Substitutions in a minibinder against ribosomal silencing factor RsfS

The starting design is a helical minibinder of 78 residues that lays three of its helices against RsfS, the ribosomal silencing factor from Candidatus Hydrogenedentes. The structures and binding effects here may be plausible, but all are computed rather than measured.

Target: MSHTAQARADAALLEKARLVAGAVDAKKAKDIKAFDVSGLTLIADMFILCTVTSEPQLKAVTNAAREAVRDAGYAVMRVEGDHRCGWLVLDFGDIILHVFRPQAREFYDLDRLWADAPELELL

Starting binder: MKKEIRKRVQQLFQKYIAKEMAESGGSLSPGYIYLRAKEIFEKNKEEIKEMGPTEEELEEIEEIIEKHDKKIEEYLRR

Structure prediction before any mutation:
Amino acid sequence: MSHTAQARADAALLEKARLVAGAVDAKKAKDIKAFDVSGLTLIADMFILCTVTSEPQLKAVTNAAREAVRDAGYAVMRVEGDHRCGWLVLDFGDIILHVFRPQAREFYDLDRLWADAPELELL
Amino acid sequence: MKKEIRKRVQQLFQKYIAKEMAESGGSLSPGYIYLRAKEIFEKNKEEIKEMGPTEEELEEIEEIIEKHDKKIEEYLRR
């Protein structure tokens, strides 16, 4: 019983994560990575990172991720960021999507900061 | 830590972050969210205790907050 209930909870998180990753991938975001941060922070369970190369692509990626999560019946909390620094954050509660311009991804280097977190294959 | 306690703490963090973003007029940078975990915990410690975590769960919460702070301190030292 508890094992089955645990598997359902994990499956719901992974389903939401795959919706987000699939949405950003469909809009040609690059370098999509997912980290299980649940052992390293209480802010979220998972960070998903991706890279966009233009403002129109940034809008397309963020809208697609928001729509996919909303259409599946999950909450969409906030869109936060300083677009002038090339880093936007979409907060879906247990999942936080980080959308970067290439130079910002390299400068802030969250890939290195969270490298000790298990990486997930969302495809 | 029980998944329910973890989720309630996450929701508290989300509410606090949303409140600060509204009060700042949207000027906070996204990195600011990840600098604030210890501050958020300390400011809301009584509410977290009211959720009823065991002593072990509270120690686990504090340990995760310390790991988060250590990572951010190293990050900010460049």

Binder helices 1 and 4 meet the target loop running from S38 to D45. Helix 2 lies against the target's strands around W87, and helix 4 continues to target Y108 and L113. Each mutant is made from, and compared with, the best design so far, which I call the template.

Q10Y replaces a helix 1 glutamine that rests on target A44 and hydrogen-bonds to target D45. The prediction is that this mutant will lose affinity. It cannot be placed reliably on the target, so I can only suggest that the ring fits poorly where a slim amide sat.

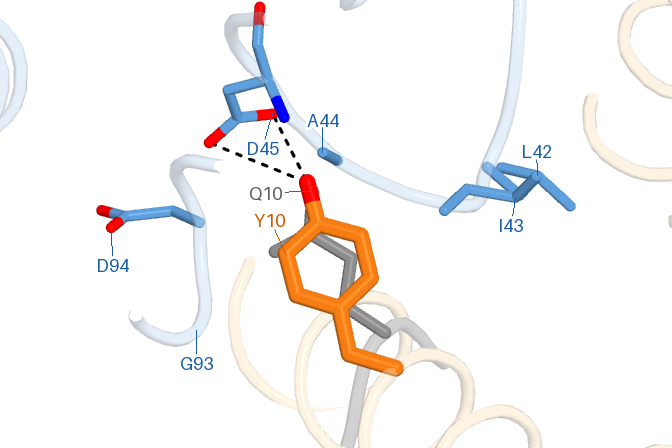
Q10Y near target A44 and D45, with the old side chain gray, the new one orange and target residues blue. Here and below, any dashes link polar atoms that lie close in one sampled model; the text counts only contacts that most of the models share.

Q10W with I64Q changes the same glutamine, plus a helix 4 isoleucine lying against target L40, T41 and L42. The modelled complex binds far less tightly than the template. Again there is no dependable pose. Crowding at position 10 and lost hydrophobic contact at 64 could both contribute.

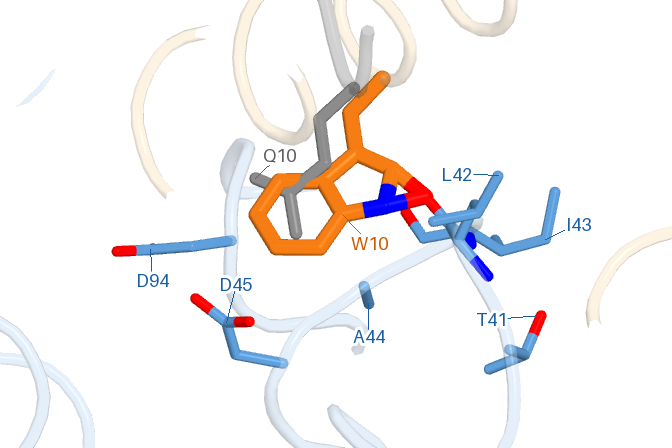
Q10W beside target I43, A44 and D45.

P30V with H68Q alters a helix 2 proline touching target G81 and W87, and a helix 4 histidine that hydrogen-bonds to target T41 and touches target I43. Judged against the template, the predicted hold is neither firmer nor looser. V30 meets target E80 and V89 instead, while Q68 keeps the hydrogen bond, so an amide seems able to stand in for the histidine.

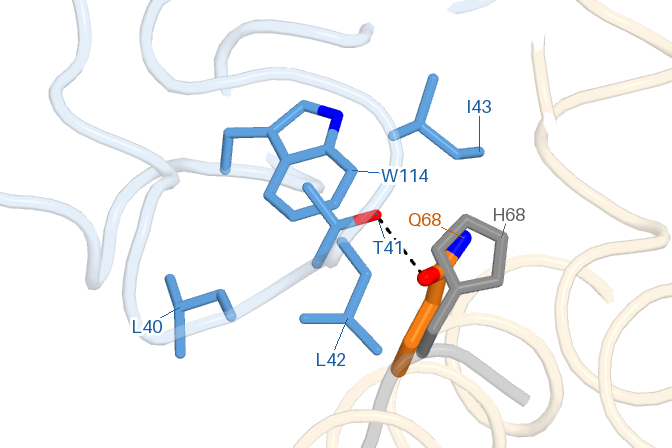
H68Q beside target T41 and I43.

Q14K with P30K replaces that proline again, along with a helix 1 glutamine bonded to the backbone of target G93. Together these changes greatly increase the binder's predicted affinity, and the mutant becomes the template. K14 forms a salt bridge with target D91 and bonds to the backbones of target I43 and G93, whereas K30 only grazes target W87 and Y108.

The binder also shifts, bringing its S29 onto target W87 and its Y32 onto target I43 and I96, while its M21 leaves target E80 and its I33 leaves target I43. A lysine amine suits a site offering a carboxylate and backbone carbonyls, so K14 is an attractive explanation, but removing the proline may matter too.

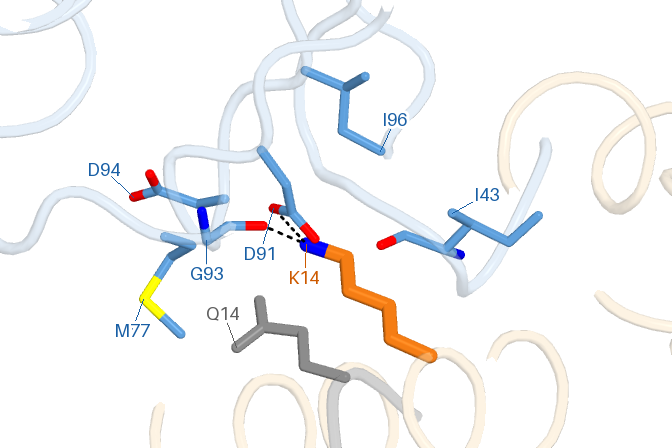
Q14K among target I43, D91 and G93.

I33Y with I64K changes a helix 2 isoleucine now touching target W87 and Y108, and the isoleucine covering target G39 through L42. Once they are introduced, the modelled interaction weakens. Y33 meets target W87, L110 and L113. K64 bonds to the backbone of target S38 but gives up target L40 and T41, and binder R6 loses its bonds to target T41 and A44. A disturbed grip on the loop is a plausible cause.

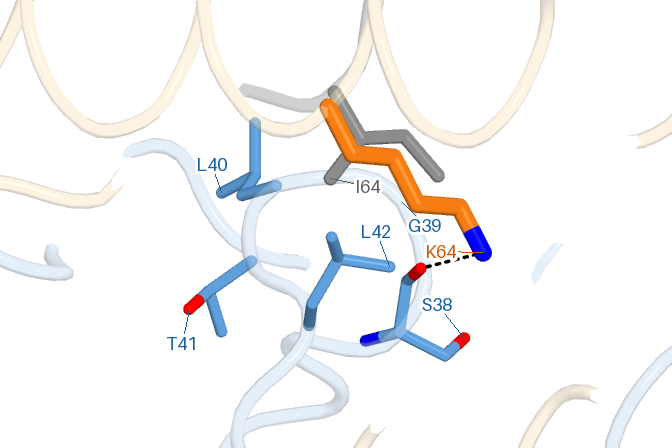
I64K along target S38 through L42.

I61L swaps a helix 4 residue that only brushes target L42 for its isomer. This mutant is expected to lose a great deal of affinity. L61 actually sits more fully on target L42, and binder K30 and Y34 gain contacts, but binder K14 and I17 stop packing against target I43, and binder S29 leaves target W87. The different branching may reseat the helices, though the contacts hardly explain so large a loss.

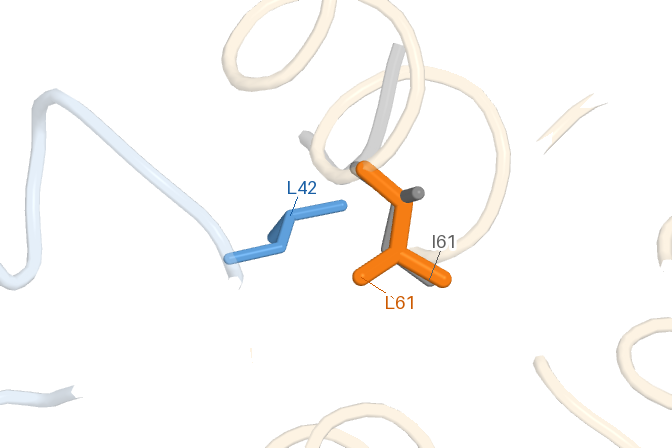
I61L next to target L42.

R6K with H68W replaces the histidine bonded to target T41 and a helix 1 arginine that pairs with target D45 and bonds to the backbones of target S38, T41 and A44. The complex is predicted to bind about as tightly as the template. K6 keeps only the salt bridge, while W68 spreads over target T41, L42 and I43. The added packing may offset the lost hydrogen bonds.

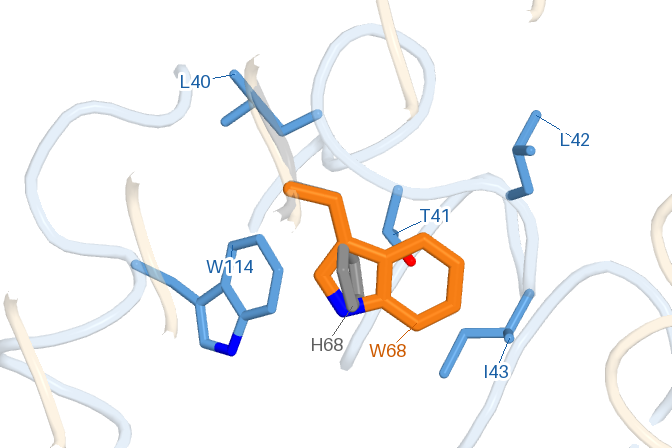
H68W beside target T41, L42 and I43.

I64F puts an aromatic ring in place of the isoleucine on target G39 through L42. Against the template, its computed hold is essentially unchanged. F64 covers the same stretch, while target L42 trades contacts with binder V9, F13 and I65 for ones with binder R6 and I61. The site apparently accepts a larger hydrophobic group without rewarding it.

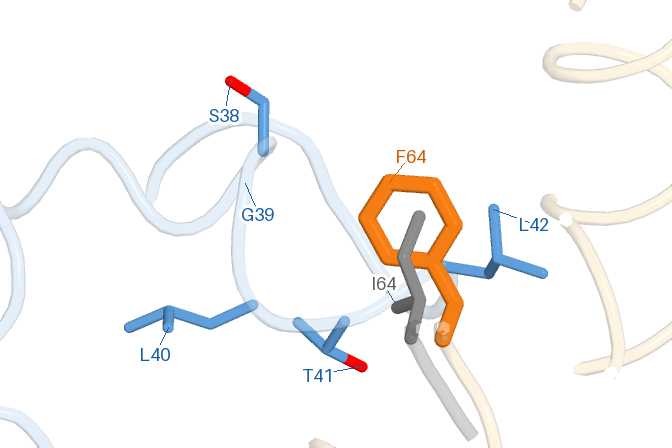
I64F along target G39 through L42.

K3H replaces a helix 1 lysine that forms a salt bridge with target D10. The change does not appreciably alter the binder's predicted affinity. H3 finds no lasting partner, which suggests the bridge is worth little, as is common for charge pairs at the edge of an interface.

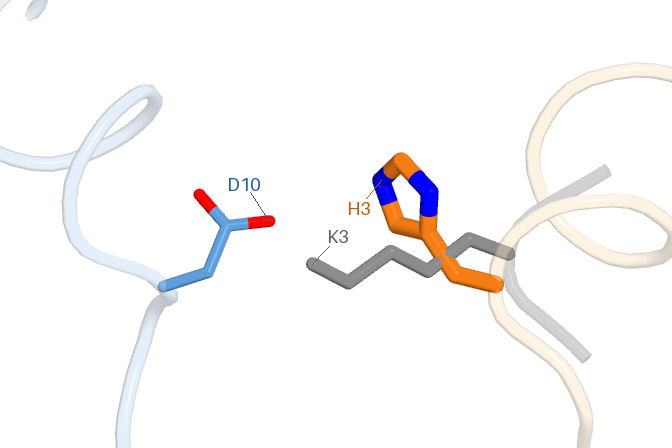
K3H near target D10.

A18Y with K30F changes two residues in light contact, the helix 1 alanine with target R78 and the helix 2 lysine with target W87 and Y108. With both introduced, the modelled interaction stays about the same. Y18 lies against target R78 and bonds to target D91, and F30 settles on target W87 and Y108. Binder K14 stops packing against target I43, however, which may cancel those gains.

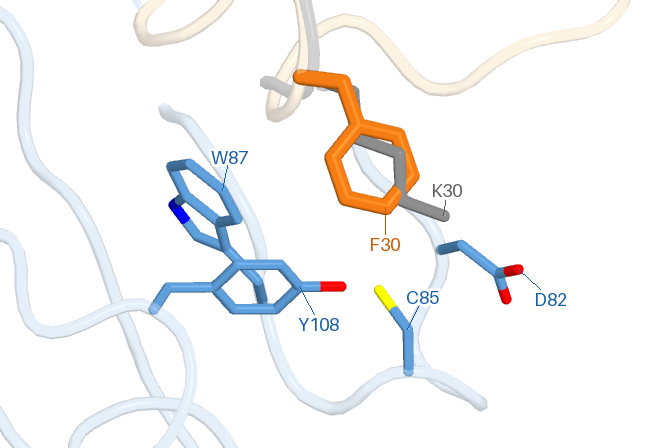
K30F near target W87 and Y108.

Y32H with Y75F replaces a helix 2 tyrosine resting on target I43, V89 and I96, and a helix 4 tyrosine that touches target L113 and bonds to the backbone of target Y108. This mutant is predicted to lose affinity. H32 scarcely reaches target I43, and F75 lies against target D109, R112 and L113 without the hydrogen bond. Uncovering the hydrophobic patch under position 32 is a likely cost, though neither substitution is tested alone.

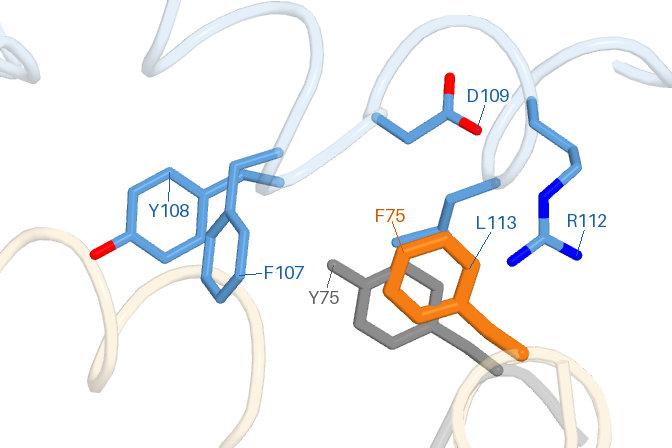
Y75F among target Y108, D109, R112 and L113.

V9L lengthens a helix 1 side chain that sits against target L42. The computed complex binds more tightly than the template, so L9 is carried forward. Oddly, L9 makes only glancing contact with target L42. Elsewhere, binder S29 gains a bond to the backbone of target W87 and binder Y32 reaches that tryptophan, while binder K14 loses its bond to target I43. The benefit may be indirect, through how the helices settle together.

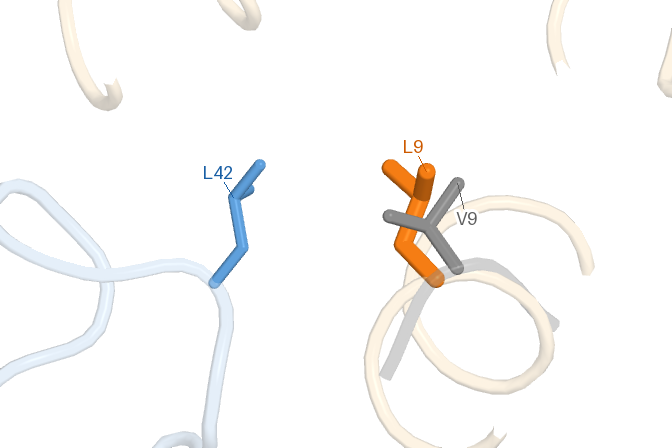
V9L next to target L42.

R6Q with I64Y replaces the arginine tied to target D45 and the loop backbone, and the isoleucine on target G39 through L42. Judged against the template, the predicted hold is far looser. Q6 retains just a hydrogen bond to target D45. Y64 bonds to the backbone of target S38 but, like K64, leaves target L40 and T41. Losing both the charge pair and that packing probably loosens the grip on the loop.

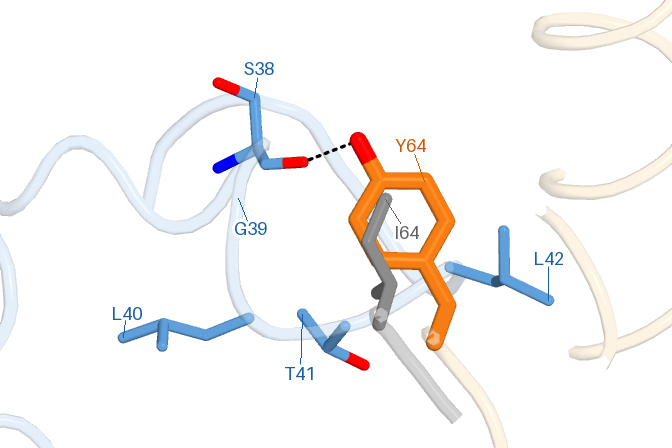
I64Y along target S38 through L42.

K71S with Y75I changes the tyrosine on target Y108 and L113, and a helix 4 lysine that touches target L40 and W114, bonds to the backbone of target L113 and pairs with target D116. These changes sharply decrease the binder's predicted affinity. No trustworthy pose emerges, but a short, neutral serine is unlikely to reproduce the lysine's interactions, and the isoleucine may add to the damage.

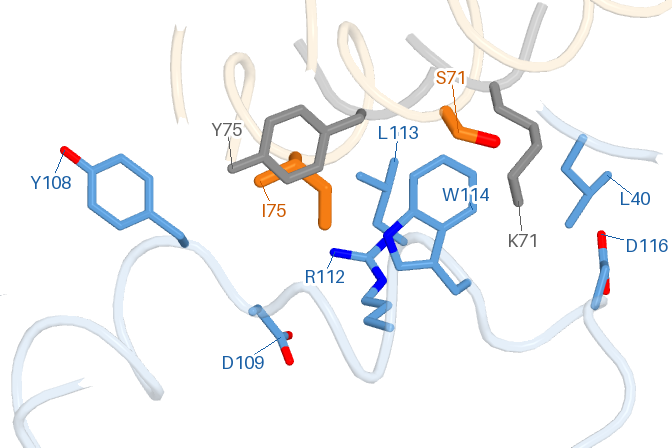
K71S and Y75I near target Y108, L113, W114 and D116.

S29N with L35Y replaces the helix 2 serine bonded to the backbone of target W87, and a loop leucine touching target I43. Once they are introduced, the modelled interaction strengthens, and both join the template. N29 keeps the backbone bond and also reaches target V89. Y35 stays on target I43 while hydrogen-bonding to target T41 and the backbone of target L42.

Nearby, binder K14 regains its bond to target I43, and binder Y32 leaves target W87 and V89 to bond with target D91. The pair likely helps by adding interactions while preserving what the old side chains did, though the credit cannot be divided.

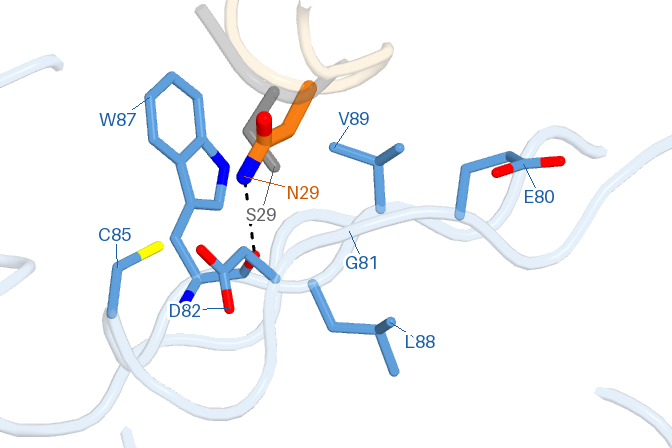
S29N beside target W87 and V89.

I64V with Y75V shortens the isoleucine on target G39 through L42 and the tyrosine that touches target L113 and bonds to target Y108. This mutant is expected to keep roughly the template's affinity, and it is not adopted. V64 covers the same stretch, while V75 only skims target L113. Either the tyrosine is dispensable or new contacts compensate, such as a bond from binder K30 to target Y108. This also points toward K71S as the costlier half of the K71S and Y75I pair.

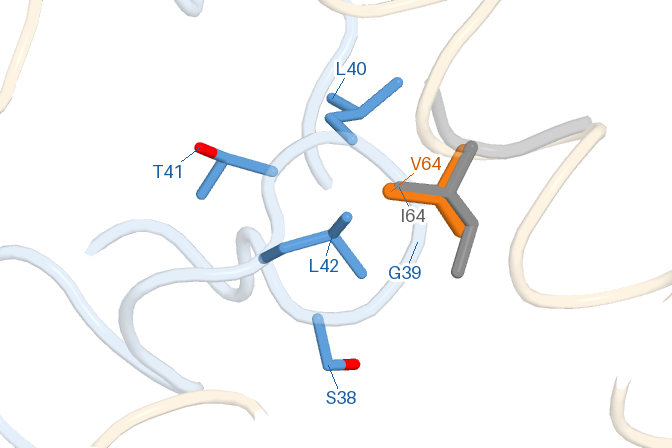
I64V along target G39 through L42.

The best design overall carries V9L, Q14K, S29N, P30K and L35Y. Its interface is modelled with confidence, and it is predicted to bind far better than the start.

Final binder: MKKEIRKRLQQLFKKYIAKEMAESGGSLNKGYIYYRAKEIFEKNKEEIKEMGPTEEELEEIEEIIEKHDKKIEEYLRR

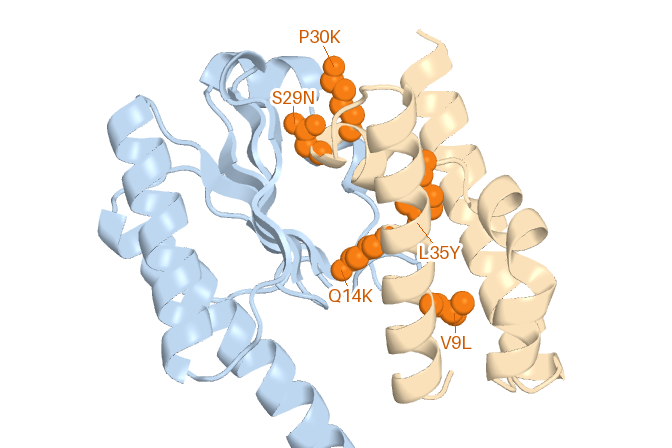
The final complex, with the target pale blue, the binder pale orange and side chains that differ from the start as orange spheres.

The predictions favor a binder that grips the target's S38 to D45 loop with both hydrogen bonds and hydrophobic packing. On the binder, that means glutamine at 10, a nonpolar residue at 64 (isoleucine, phenylalanine or valine), and tyrosine at 35, introduced together with an asparagine at 29 that holds target W87. They also favor long, positive side chains at binder positions 6, 14 and 71, facing target D45, D91 and D116 and able to reach nearby backbone, plus tyrosine at 32 over the target's strands. Much of this evidence comes from paired substitutions.

Single substitutions support leucine at binder position 9 and isoleucine over leucine at 61, despite little direct contact, while positions 3, 18, 30 and 68 look more forgiving. The changes to avoid, on these predictions, are large aromatics at 10, polar replacements at 64, a smaller polar ring at 32, and loss of the charge at 6 or 71.